Scientist: The target is the energy transducer TonB from Methylococcaceae: MSRVEPRYPFRAAARGIEGWVEIDITVSPAGTVSDARVVDASPEGIFDRAALEAIRQWRFKPAFRDGRAVEQQATQIVRFRLKKRR

The starting nanobody, numbered sequentially along its chain, is: QVQLQESGGGLVQAGGSLRLSCAAAGRVSLILTVGWFRQAPGKEREFVGTMFWDDGEPYYADSVKGRFIISRDNAKNTVYLQMNSLKPEDTAVYYCAALLYLDGSDLGKRYWGQGTQVTVSS

Colleague: All the structures and binding changes here are computed, and none is confirmed by measurement.

Scientist: Is the nanobody's Asp55Trp + Leu102Met + Gly108Trp variant a tighter or looser binder than the start?

Colleague: Far looser in the prediction, with no reliable pose. Originally, Asp55 forms salt bridges with target Arg79 and Arg81, Leu102 rests on target Phe60 and Ala74, and Gly108 hydrogen-bonds backbone to backbone with target Thr75. Tryptophan cannot replace those salt bridges, but any of the substitutions could be responsible. The start remains our reference.

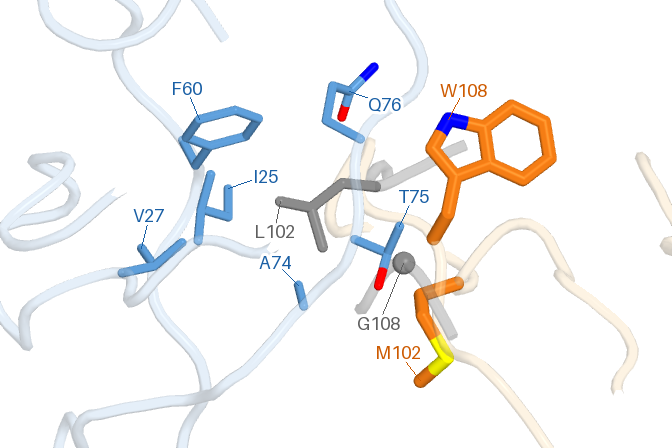
Gly108Trp and Leu102Met near target Phe60, Ala74 and Thr75, with old side chains gray, new ones orange and target residues blue. Here and below, any dashes link polar atoms that lie close in one sampled model; the text counts only contacts that most of the models share.

Scientist: Would Phe52Gln disrupt binding?

Colleague: Yes, severely, the prediction says. Phe52, in CDR2, lies against target Trp20, Ile77 and Arg79, whereas the variant has no dependable placement. A polar amide probably cannot replace the ring on this largely nonpolar patch.

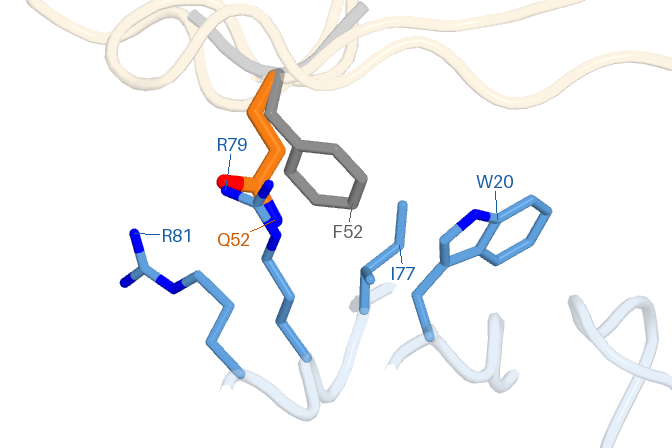
Phe52Gln overlaid on the earlier pose, with target Trp20, Ile77 and Arg79.

Scientist: Following Leu102Ile + Asp103Glu + Gly108Phe, how does binding compare?

Colleague: It is predicted to be better, making this the new reference. In CDR3, Phe108 keeps the backbone bond to target Thr75 and adds packing on Thr75 and Gln76. Ile102 gives up target Phe60 and only grazes Gln72 and Ala74, while position 103 makes no lasting contact either way. Binder Tyr59 gains a hydrogen bond to target Arg79, though binder Leu32 and Leu107 lose their packing on target Ile77 and Gln72, respectively. The added ring plausibly helps, but its share is not isolated.

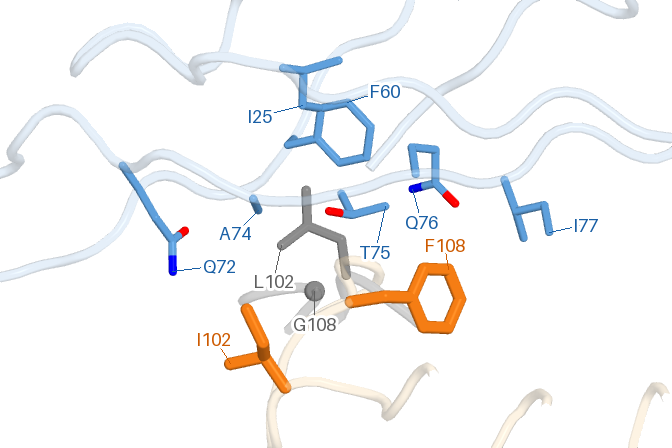
Gly108Phe and Leu102Ile with target Phe60, Ala74, Thr75 and Gln76.

Scientist: Does Glu57Lys + Lys109Arg retain, exceed or fall short of the reference's binding?

Colleague: It exceeds it in the model, and both substitutions carry forward. Glu57 pairs with target Arg85 in the reference, and in the starting design sits near the like-charged target Glu18. Lys57 forms a salt bridge with Glu18. Arg109 brushes target Gln72 and Gln73, where lysine has no steady contact. Charge matching is a reasonable explanation, though either substitution may contribute.

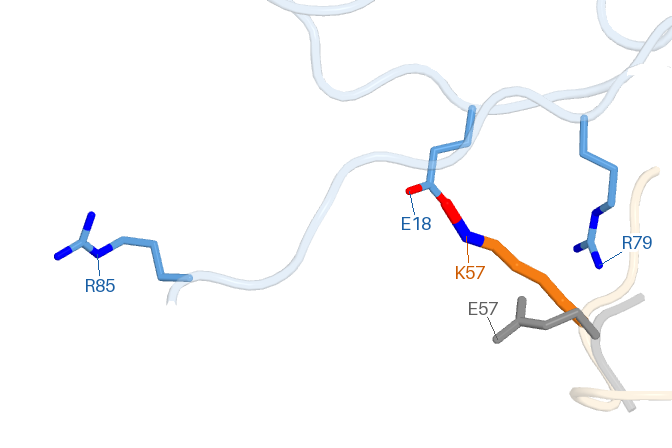
Glu57Lys with target Glu18, Arg79 and Arg85.

Scientist: Is Asp54Tyr tighter or looser?

Colleague: Looser, as modelled. The salt bridge from Asp54 to target Arg79 becomes a hydrogen bond from tyrosine. The arginine apparently prefers a charged partner here.

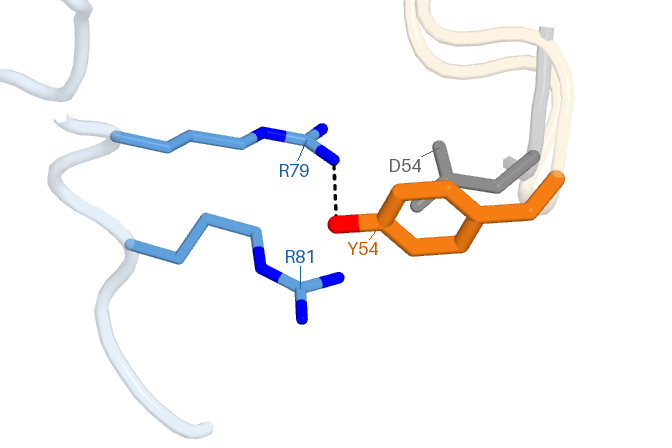
Asp54Tyr with target Arg79 and Arg81.

Scientist: Would Phe52Glu + Arg110Asn disrupt binding?

Colleague: Yes, a large loss is predicted, and the pose is uncertain. The variant removes the ring covering target Trp20, Ile77 and Arg79, along with Arg110's salt bridge to target Glu22. That fits the result for Phe52Gln, so it says little about Arg110 alone.

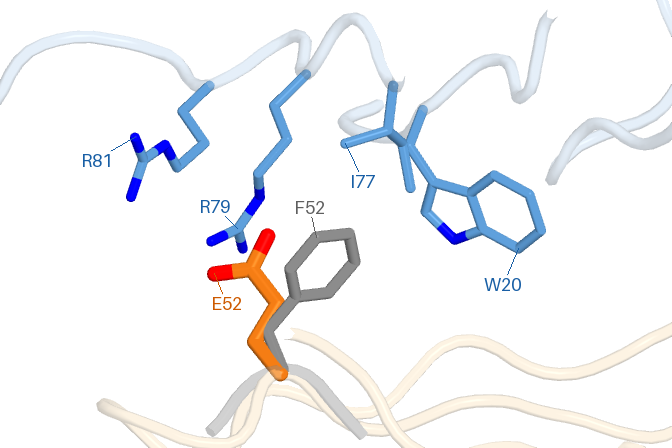
Phe52Glu overlaid on the earlier pose, with target Trp20, Ile77 and Arg79.

Scientist: How does the binder compare after Thr50Trp?

Colleague: It is expected to bind comparably, so the reference keeps threonine. Thr50 touches target Trp20, and tryptophan reaches Ile77 as well. There seems to be room for bulk, but extra contact brings no clear gain.

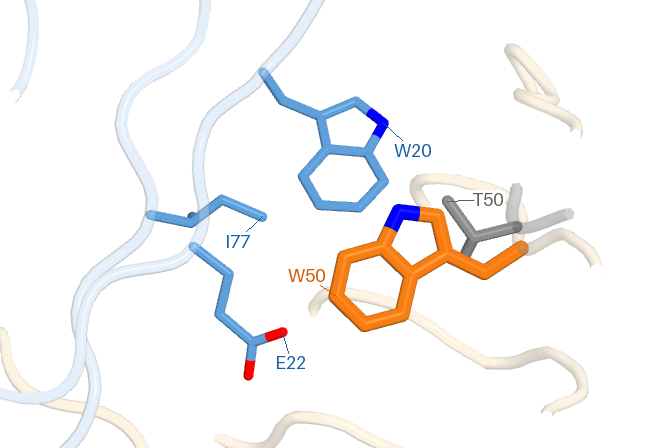
Thr50Trp with target Trp20, Glu22 and Ile77.

Scientist: Does Thr50Asp + Leu99Ile + Leu107Phe match, beat or trail the reference?

Colleague: Its predicted binding trails far behind, without a trustworthy pose. In the reference, Thr50 meets target Trp20, Leu99 lies on target Thr75 and Ile77, and Leu107 nestles among target Ile25, Val27, Phe60 and Ala74. Burying a charge or reshaping either leucine could spoil the fit.

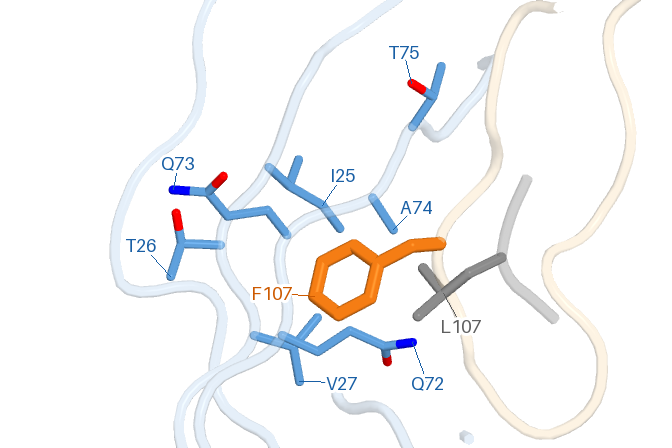
Leu107Phe overlaid on the earlier pose, with target Ile25, Val27 and Ala74.

Scientist: Is Thr33Ser + Asp106Leu + Phe108Gln tighter or looser?

Colleague: Much looser, by the prediction. Position 33 has no steady target contact before or after. Leu106 still touches target Met1 but lacks Asp106's hydrogen bond to target Gln76, which involves the backbone. Gln108 keeps the ring's contacts and adds a hydrogen bond to the backbone of target Ile77, while binder Phe37 leaves target Asp40. The lost bond may matter, but the effects are entangled.

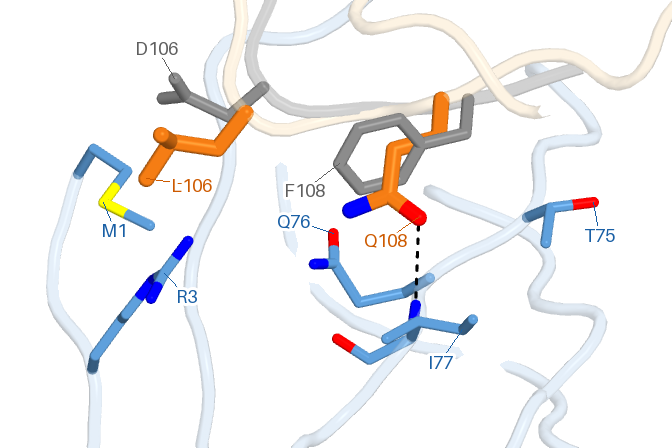
Phe108Gln and Asp106Leu with target Met1, Thr75, Gln76 and Ile77.

Scientist: Would Leu107Ser disrupt binding?

Colleague: Yes, modelled binding drops sharply. Serine hydrogen-bonds to target Gln76 but abandons the hydrophobic cluster of Ile25, Val27, Phe60 and Ala74. Binder Leu99 and Phe108 also lose their packing on target Thr75. New contacts, from binder Leu32 and Phe108 to target Ile77 and from binder Phe47 to target Asp40, do not compensate. The leucine probably anchors CDR3.

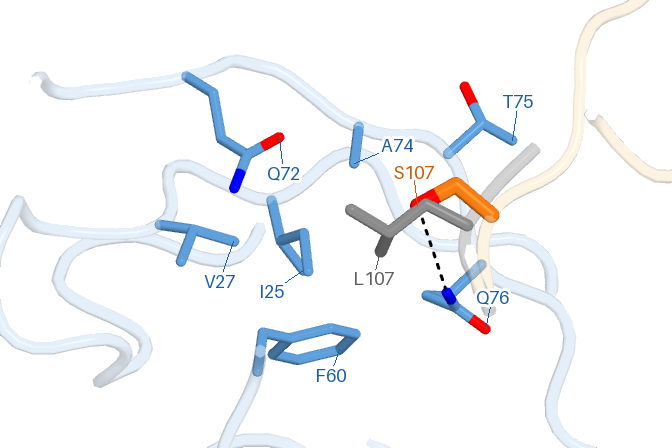
Leu107Ser with target Ile25, Val27, Phe60, Ala74 and Gln76.

Scientist: Following Leu32Ala + Tyr59Glu, how does binding compare?

Colleague: It is predicted to be far worse, with no convincing pose. Leu32, in CDR1, only skims target Ile77, whereas Tyr59 covers target Gly19 and Trp20 and hydrogen-bonds to Arg79. That makes the tyrosine the likelier loss, though it is not changed alone.

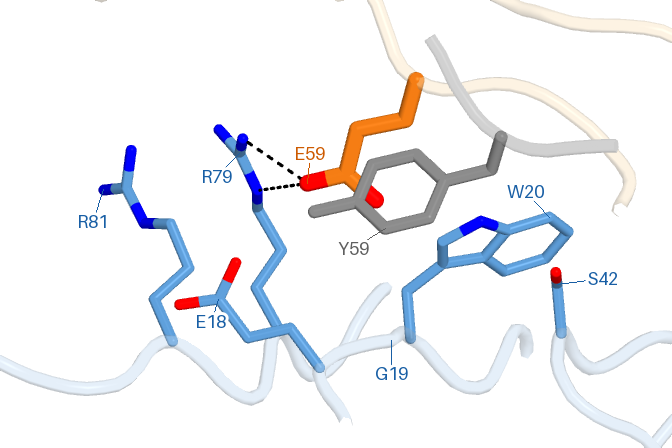
Tyr59Glu with target Glu18, Gly19, Trp20 and Arg79.

Scientist: Does Thr50Asp + Tyr59Ser + Leu99Ala retain, exceed or fall short of the reference's binding?

Colleague: It falls far short in the model, which cannot place it confidently. Thr50 and Tyr59 normally flank target Trp20, and Leu99 covers target Thr75 and Ile77. Adding a charge while shrinking the other side chains presumably strips away too much nonpolar contact.

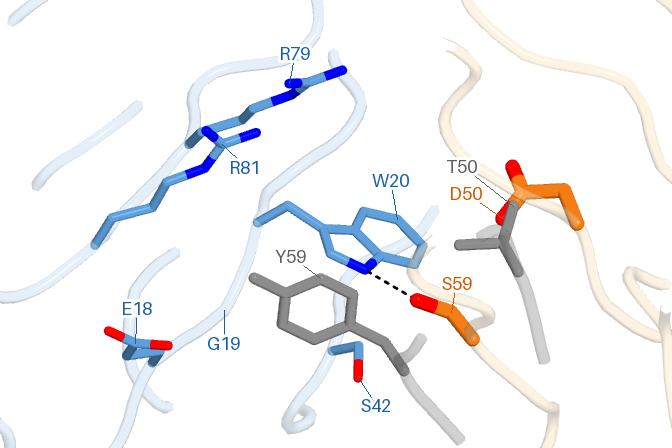
Tyr59Ser and Thr50Asp with target Gly19, Trp20 and Arg79.

Scientist: Is Leu32Met + Leu99Met + Leu107Val tighter or looser?

Colleague: Far looser, as predicted. Met32 grazes target Ile77 just as leucine does, and Met99 keeps target Thr75 and Ile77 while adding Glu22. Val107 holds target Phe60 and Ala74 but no longer reaches Ile25 or Val27. Together with the serine result, this suggests that position needs reach as well as hydrophobicity.

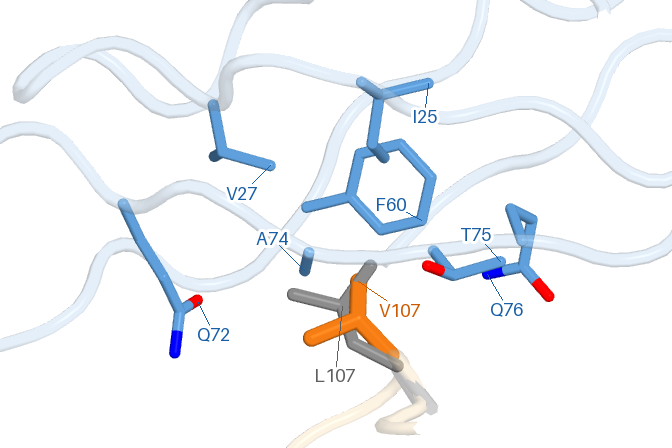
Leu107Val with target Ile25, Val27, Phe60 and Ala74.

Scientist: Would Asp106Asn + Arg109Lys disrupt binding?

Colleague: Yes, the computed loss is large. Asn106 preserves the contacts with target Met1 and Gln76. Lys109 loses arginine's light touch on target Gln72 and Gln73, and binder Leu107 slips off target Ile25. Removing the charge at 106 might matter, but these modest contact changes do not explain so large a drop.

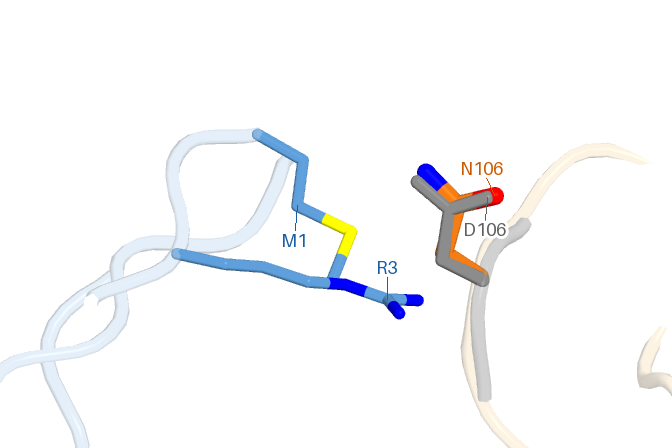
Asp106Asn with target Met1 and Arg3.

Scientist: How does the binder compare after Asp54Pro + Ile102Thr + Arg110Tyr?

Colleague: It is expected to bind much worse, and no reliable pose emerges. The charges that pair Asp54 with target Arg79 and Arg110 with target Glu22 are gone, while Ile102 has only marginal contact with target Gln72 and Ala74 to lose. Proline could also distort CDR2.

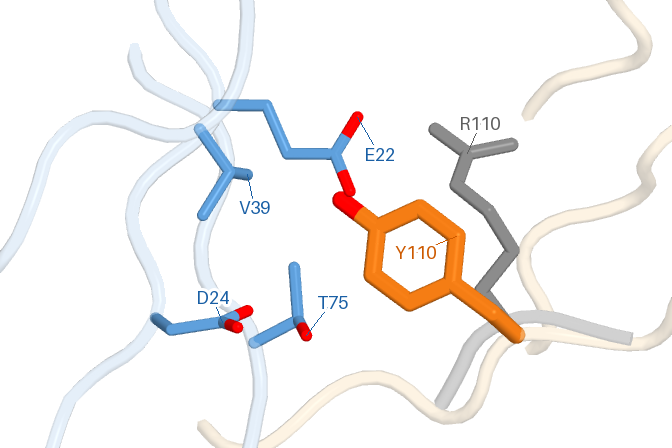
Arg110Tyr overlaid on the earlier pose, with target Glu22, Asp24 and Thr75.

Scientist: Does Pro58Ile match, beat or trail the reference?

Colleague: It beats it in the prediction and becomes the reference. Neither residue makes steady contact with the target, and binder Phe37 loses its contact with target Asp40, so contacts do not explain the gain. Replacing proline may relax the backbone between binder Lys57 and Tyr59.

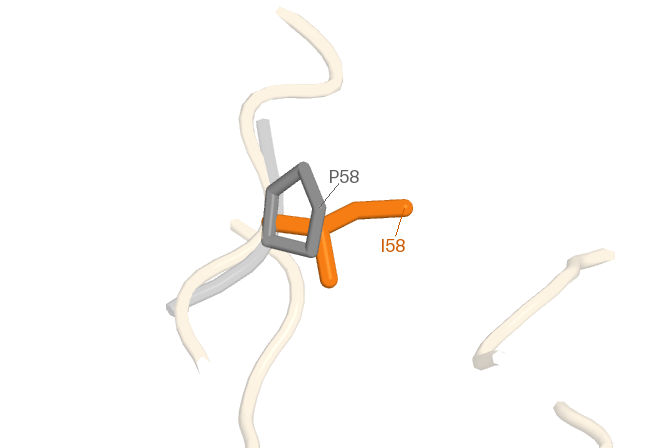
Pro58Ile, with no target residue close enough to draw.

Scientist: Is Phe108Val tighter or looser?

Colleague: Much looser, as modelled. Valine keeps the backbone bond and packing with target Thr75 but loses Gln76. Binder Leu99 comes off target Thr75 and binder Leu107 off target Val27, although binder Leu32 gains packing on target Ile77. A short, branched side chain seems to unsettle its CDR3 neighbours.

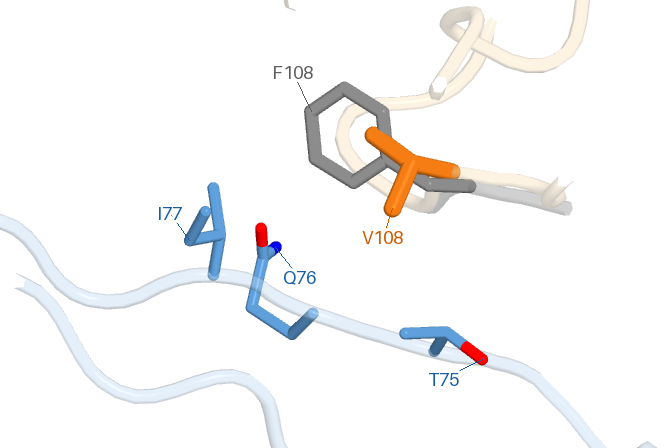
Phe108Val with target Thr75, Gln76 and Ile77.

Scientist: Would Phe108Gln on its own disrupt binding?

Colleague: Yes, predicted binding weakens, though less than with valine. Glutamine keeps the backbone bond to target Thr75, packs on Thr75 and Gln76, and adds a hydrogen bond to the Ile77 backbone. Its length probably preserves contact, but the extra bond apparently cannot replace a broad aromatic face. This milder loss suggests that Thr33Ser or Asp106Leu contributes to the earlier combination's drop.

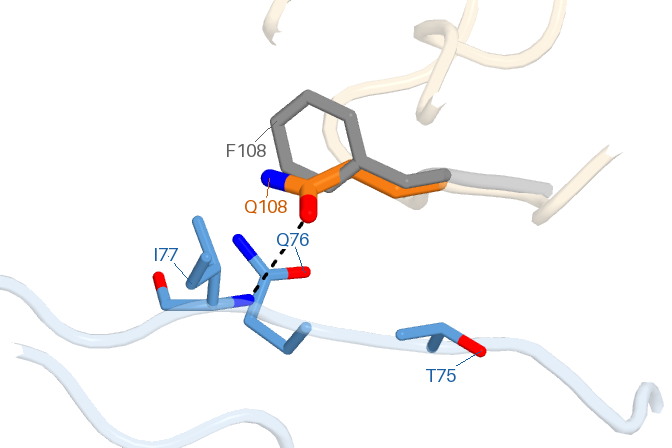
Phe108Gln with target Thr75, Gln76 and Ile77.

Scientist: Which design comes out best, and what does this target want?

Colleague: The best carries Glu57Lys + Pro58Ile + Leu102Ile + Asp103Glu + Gly108Phe + Lys109Arg. It is predicted to bind far better than the start, with a confidently modelled interface: QVQLQESGGGLVQAGGSLRLSCAAAGRVSLILTVGWFRQAPGKEREFVGTMFWDDGKIYYADSVKGRFIISRDNAKNTVYLQMNSLKPEDTAVYYCAALLYIEGSDLFRRYWGQGTQVTVSS

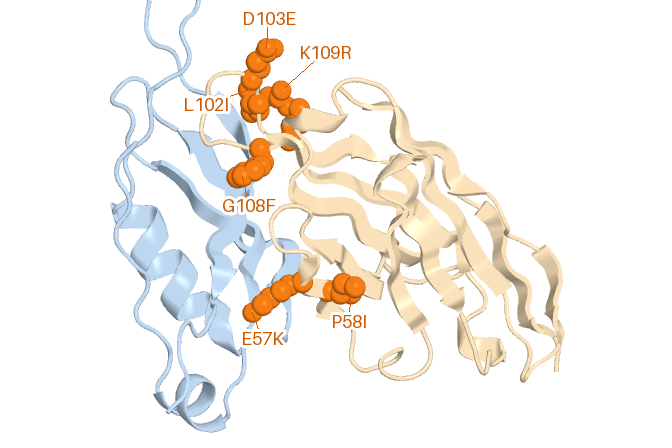
The final complex, target pale blue and binder pale orange, with side chains that differ from the start as orange spheres.

Colleague: The predictions favor hydrophobic cover on neighbouring patches of the target. Binder Phe52, joined by Phe47, Thr50 and Tyr59, covers the area around target Trp20. In CDR3, Leu107 reaches into target Ile25, Val27, Phe60 and Ala74, Leu99 lies on target Thr75 and Ile77, and Phe108 combines aromatic packing with a backbone bond to the target strand at Thr75.

Around these they favor matched charges: binder Asp54 and Asp55 against target Arg79 and Arg81, binder Lys57 against target Glu18, and binder Arg110 against target Glu22. Of those, only Asp54 is changed alone. Binder Asp106 and Arg109 are worth keeping together, as is isoleucine over proline at 58.

They disfavor polar replacements for Phe52, shortening Leu107, valine or glutamine at 108, and giving up hydrophobic packing or a salt bridge for a hydrogen bond.